# Mutating a minibinder against the Bacillales pathogenicity locus protein

The target is the pathogenicity locus protein from Bacillales.

Target sequence: MSRKSPKLPLTDEERSALRKEKIRLGDIFELYPDVLSERLNISMARARYLVGMSIFQRIPSIGPNMAHNVVEDLGFHSYEDIKDEKGEDLIIDLEKKYGVWMDPCVEDSLRCVVHHANNPASKKNWWDFTTQRKNYRQTHGYPSDRPTKAWDEGRTS

Starting minibinder: MVSRRELYEVLRRLEQFIRENMDLTEEEIDAVMDFLREMVEEQMIGKGLTRAQARRRLQGRVSQAAYVMDNPELGRELRALIKELLS

All structures and binding changes described here were predicted by a computational model, not observed in an experiment.

## The faces of helices 2 and 3

The first mutant, A31I/F35Y, changed helix 2 of the starting binder. Ala31 rested against the target's Trp127, and Phe35 against its Asp103, Pro104 and Cys105. Against the target, the pair made for a much worse predicted binder. Ile31 reached Trp126 as well as Trp127, while Tyr35 kept Pro104 and Cys105 but lost Asp103. Extra bulk at 31 or a hydroxyl at 35 may have disturbed a close fit. The starting design remained the parent, the best design so far and the basis for the next mutant.

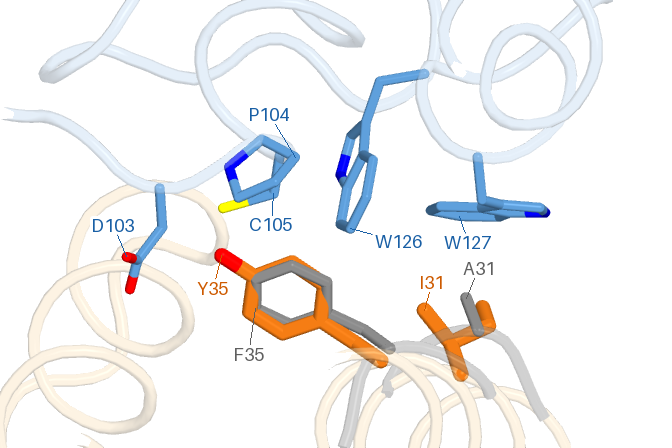
A31I/F35Y near target Asp103, Pro104, Cys105, Trp126 and Trp127, with old side chains gray, new ones orange and target residues blue. Here and below, any dashes link polar atoms that lie close in one sampled model; the discussion ignores those that don't recur across predictions.

F35V/Y67T replaced the same phenylalanine along with helix 3's Tyr67, which lay against the target's Asn65 and Trp151 and hydrogen-bonded to Asn65 and Asn69. Where these mutations were made, computed affinity fell steeply. Val35 touched Cys105 and Trp126 but left Asp103 and Pro104, and Thr67 merely leaned on Asn65, without the hydrogen bonds. Short, branched side chains probably could not cover the surface the rings had spanned.

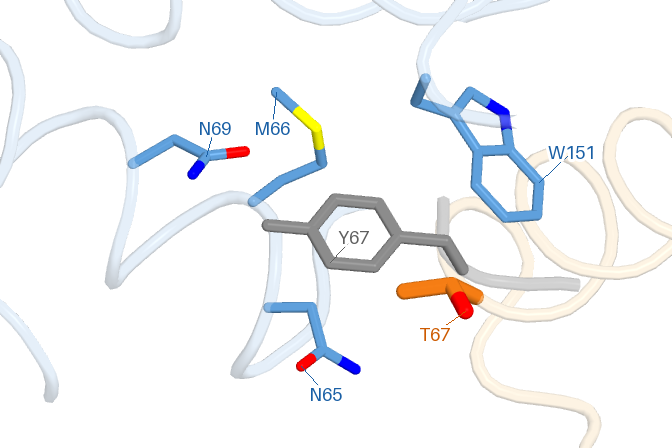
Y67T beside target Asn65, Met66, Asn69 and Trp151.

S63D/Y67L again changed the tyrosine, together with Ser63, which only grazed the target's Trp151. With these mutations, the binder's predicted hold loosened greatly. The model could not place the mutant reliably, so its contacts are unknown. Leucine lacks tyrosine's ring and hydroxyl, and aspartate would bring a charge beside Trp151; either could have been costly.

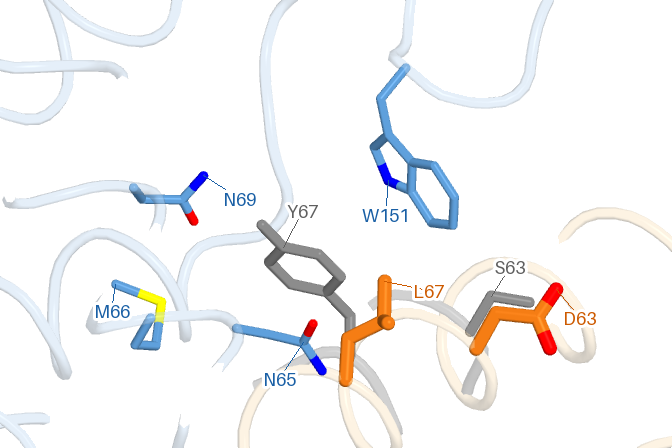
S63D/Y67L near target Asn65, Met66, Asn69 and Trp151.

A31V changed only the alanine facing the target's Trp127. This variant showed reduced binding in the prediction. Val31 touched both Trp126 and Trp127, but elsewhere the binder's Glu42 lost its salt bridge to target Lys134, which paired with Glu38 instead. Touching more of the target was evidently not enough. A methyl group may be all that fits comfortably where helix 2 passes these tryptophans.

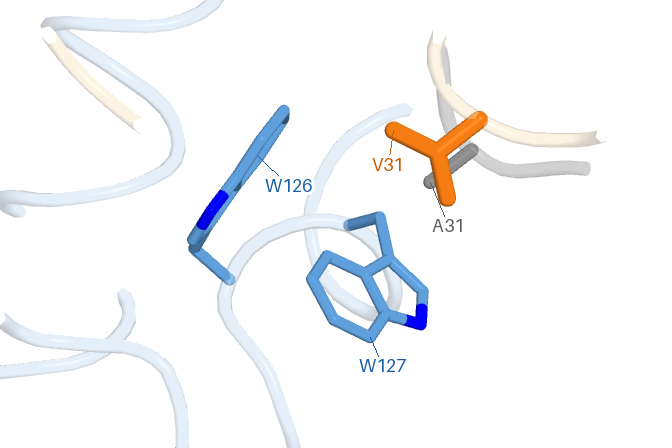
A31V next to target Trp126 and Trp127.

## Around the target's Trp126 and Trp127

M69I/D70K altered the end of helix 3 and the following loop. Met69 lay on the target's Trp126, while Asp70 sat against Gly63, Pro64 and Asn65, hydrogen-bonding to the backbone there and to the Asn65 side chain. The pair made for a far weaker binder in the model, with no dependable binding arrangement. Lysine cannot accept hydrogen bonds through its side chain as aspartate does, and isoleucine is less flexible than methionine, so both were plausible liabilities.

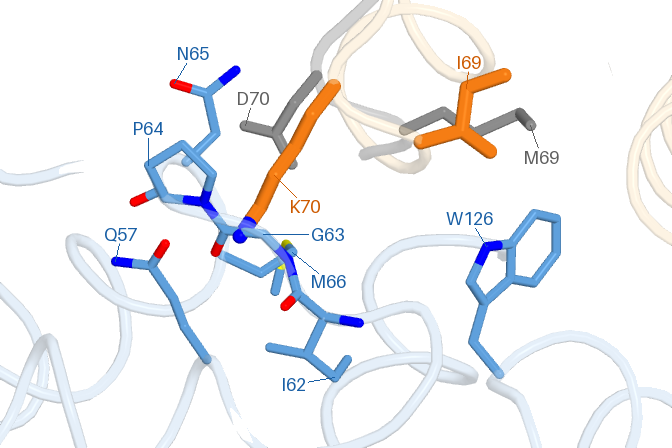
M69I/D70K laid onto the parent's pose, near target Gly63, Pro64, Asn65 and Trp126.

A31Q put a long, polar side chain in place of the methyl group touching target Trp127. Where this mutation was made, predicted affinity dropped sharply, and the binder's position became uncertain. As with valine, crowding was a likely cause, perhaps compounded by pressing an amide against the tryptophans without a hydrogen-bonding partner.

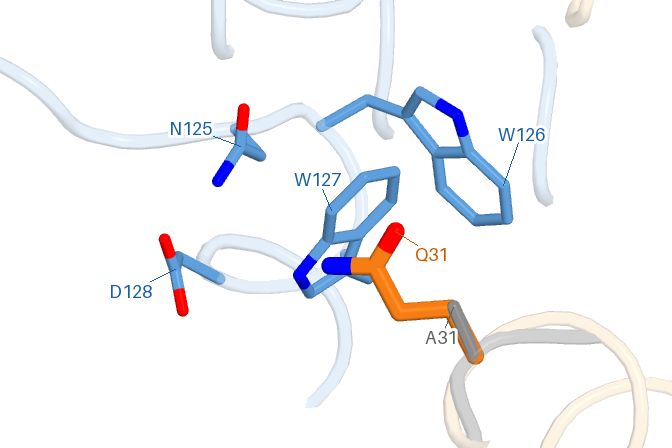
A31Q laid onto the parent's pose, beside target Asn125, Trp126, Trp127 and Asp128.

A31T/M69V placed branched residues at the binder positions that touched the target's Trp127 and Trp126, respectively. With this pair, the modelled hold became much looser, and no trustworthy complex emerged. Threonine is about the size of valine and may have crowded position 31 similarly, while Val69 may have been too short to reach Trp126. Their effects could not be separated.

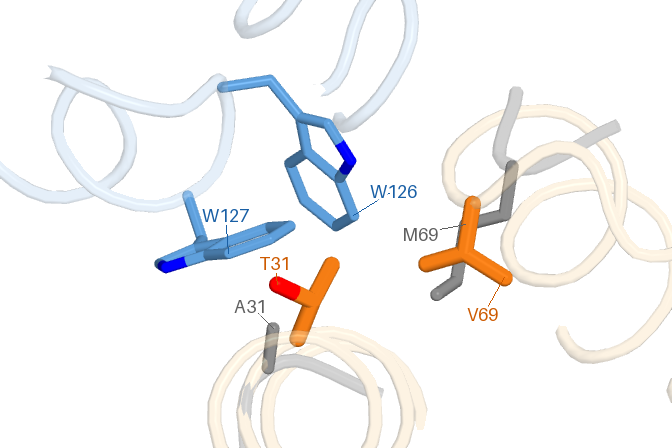
A31T/M69V laid onto the parent's pose, near target Trp126 and Trp127.

E38K/V68A changed both helices. Glu38 formed a salt bridge with the target's Arg133 and lay against Lys134, while Val68 nestled among its Met66, Cys105, Val106 and Trp126. The variant showed greatly reduced predicted binding, and the model did not settle on a placement. Lys38 would face positive charges, and Ala68 would leave a hydrophobic hollow underfilled. Either might explain the loss, and the starting design was still the parent.

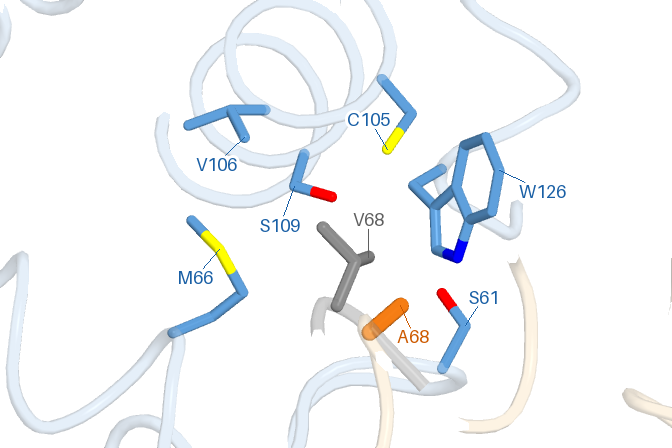
V68A among target Met66, Cys105, Val106 and Trp126.

## The rim of the interface and beyond

V32A/S87A changed Val32 in helix 2 and Ser87 at the binder's C-terminus, neither of which kept contact with the target. The pair made for a better predicted binder and became the new parent. The alanines did not engage the target either. However, the binder's Met39 now lay on target Pro104 and its Arg61 gained a salt bridge to Asp152, while the pairing of Glu42 with target Lys134 disappeared. A smaller residue at 32 may have let the helices settle differently, though neither mutation was tested alone.

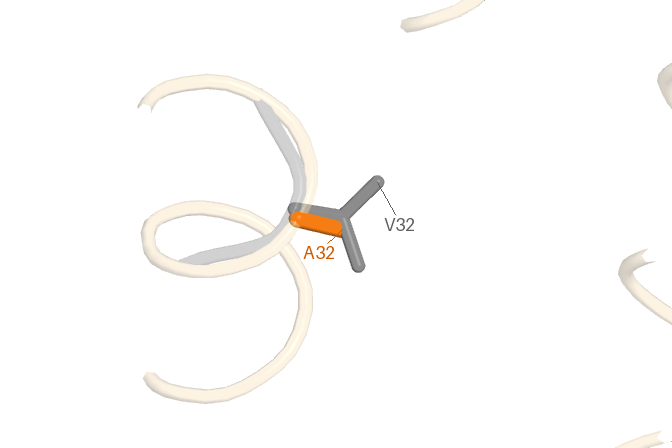
V32A, with no target residue close enough to be drawn.

Q43K/S63G changed Gln43 in helix 2, which brushed the target's Trp101 and Asp103, and Ser63, which in this parent rested on Trp151. Where these mutations were made, expected affinity slipped a long way, and both were dropped. Lys43 only skimmed Trp101, Gly63 lost Trp151, and the binder's recently gained Met39 contact and Arg61 bridge to target Asp152 disappeared. Glycine tends to destabilize helices and may have unsettled helix 3, although the lysine could have contributed.

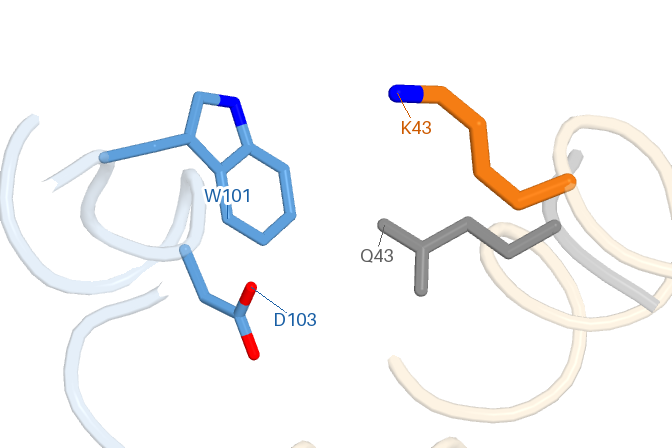
Q43K near target Trp101 and Asp103.

Y8D replaced a tyrosine in helix 1 that had no lasting contact with the target. With this mutation, the predicted hold tightened, and Asp8 was carried forward. It made no steady contact either, and the rest of the interface stayed the same, so the contacts do not explain the gain.

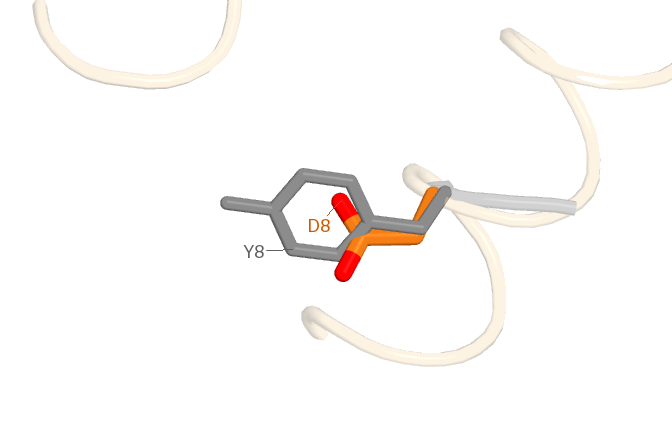
Y8D, with no target residue near enough to be shown.

A65I enlarged an alanine in helix 3 that did not engage the target. The variant showed reduced computed binding and was not kept. Ile65 just reached the target's Cys105, and the binder's Phe35 and Tyr67 picked up Trp126 and Trp151, respectively. In exchange, Phe35 lost target Asp103, Met39 lost Pro104, and Arg61 lost its bridge to Asp152. The added bulk probably nudged neighboring side chains out of favorable positions.

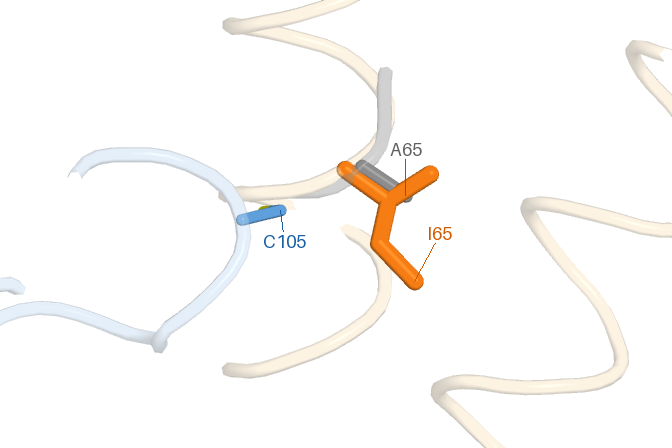
A65I beside target Cys105.

Q43R/M44F changed adjacent residues in helix 2. Gln43 now rested on the target's Trp101, whereas Met44 had no steady partner on the target. Together the mutations made for a better binder in the model, and this mutant became the parent. Arg43 stayed on Trp101, and Phe44 remained out of contact. The binder's Asp70 gained a salt bridge to target Lys7 but lost its hydrogen bond to Gly63, and Val68 left Cys105 and Val106. Arginine's flat, charged tip may suit a tryptophan ring, or Phe44 may have helped the binder's own packing; the credit could not be assigned.

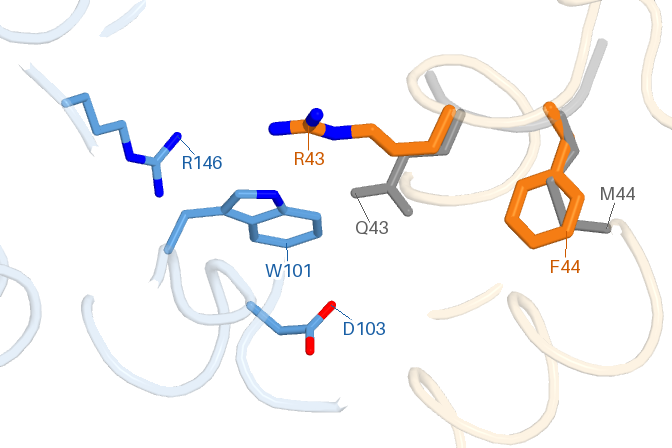
Q43R/M44F near target Trp101, Asp103 and Arg146.

## Around the target's Asn65

E27A/Y67D replaced Glu27, which lay on the target's Trp127 near the like-charged Asp128, and Tyr67, still hydrogen-bonded to its Asn65 and Asn69. Where this pair was introduced, predicted affinity slipped, and the parent was retained. Ala27 made only faint contact with Trp127. Asp67 kept a hydrogen bond to Asn65 but lost Asn69 and the backbone bonds. Any relief of repulsion at 27, and new salt bridges from the binder's Asp34 and Arg57 to target Lys134 and Glu153, apparently did not offset the losses.

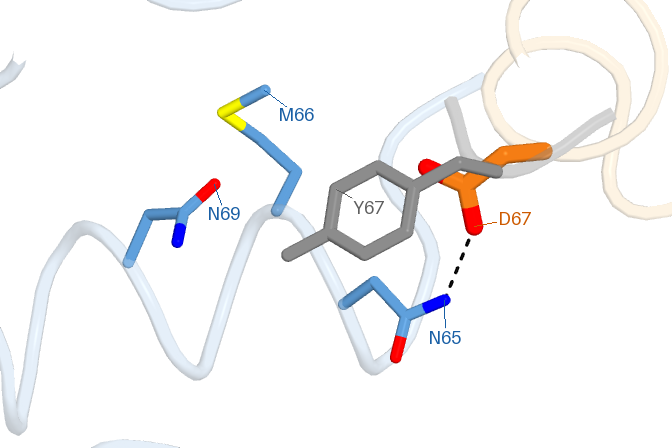
Y67D beside target Asn65, Met66 and Asn69.

D70L replaced the loop aspartate that lay against the target's Pro64 and formed a salt bridge with its Lys7. With this mutation, the computed hold loosened greatly, and the binder could no longer be positioned with confidence. Leucine is similar in shape to aspartate but uncharged, which suggests that the carboxylate mattered here. That reading also fits the earlier mutant containing Lys70.

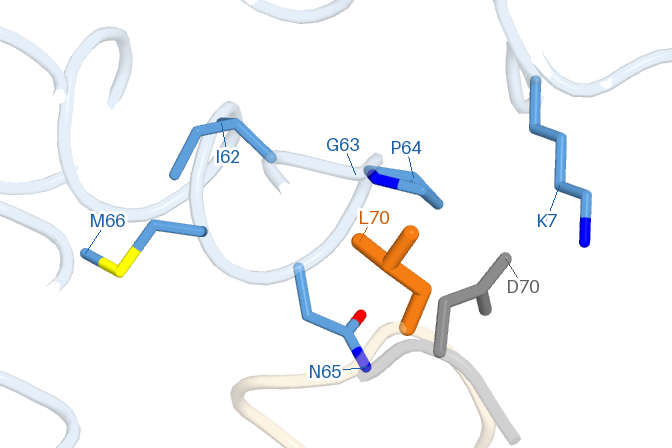
D70L near target Lys7, Gly63, Pro64 and Asn65.

## The interface as a whole

The best design carried Y8D/V32A/Q43R/M44F/S87A. It was predicted to bind far better than the starting design, with a confidently modelled interface.

Final minibinder: MVSRRELDEVLRRLEQFIRENMDLTEEEIDAAMDFLREMVEERFIGKGLTRAQARRRLQGRVSQAAYVMDNPELGRELRALIKELLA

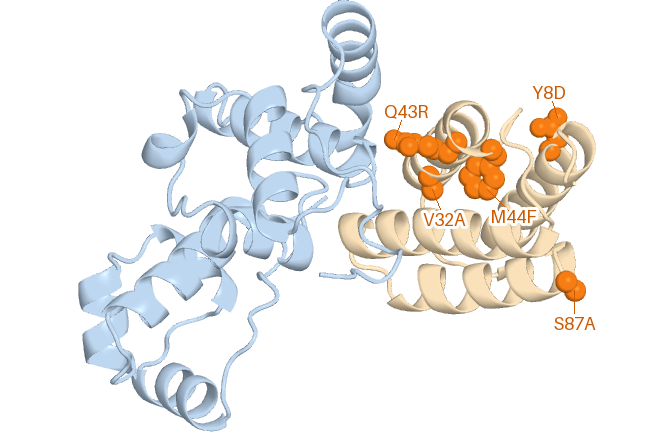
The whole final complex, with the target pale blue, the binder pale orange and side chains that differ from the start as orange spheres.

The predictions favored a binder that met this target with helices 2 and 3 and the following loop. In helix 2, they favored a small alanine at 31 against the target's Trp126 and Trp127, Phe35 over Asp103 to Cys105, and acidic Glu38 facing Arg133 and Lys134. The binder's Met39 covered target Pro104, and Arg43 lay on Trp101.

In helix 3, Arg61 paired with the target's Asp103 and Asp152, while Ser63 and Gln64 met Trp151. The favored design kept a small residue at 65, a ring with a hydroxyl at 67 for target Asn65 and Asn69, hydrophobic Val68 and Met69 against Trp126, and a carboxylate at 70 near Lys7. The evidence was clearest at 31, 65 and 70, which were mutated alone; the other preferences rested on paired mutations or modelled contacts.

The predictions argued against added bulk at 31 or 65 and against losing the acid at 70. Less directly, they disfavored replacing Phe35 or Tyr67, reversing the charge at 38, shrinking Val68, branching at 69, and glycine or aspartate at 63. Every predicted gain left the central residues in place and came from mutations at the rim or away from the target.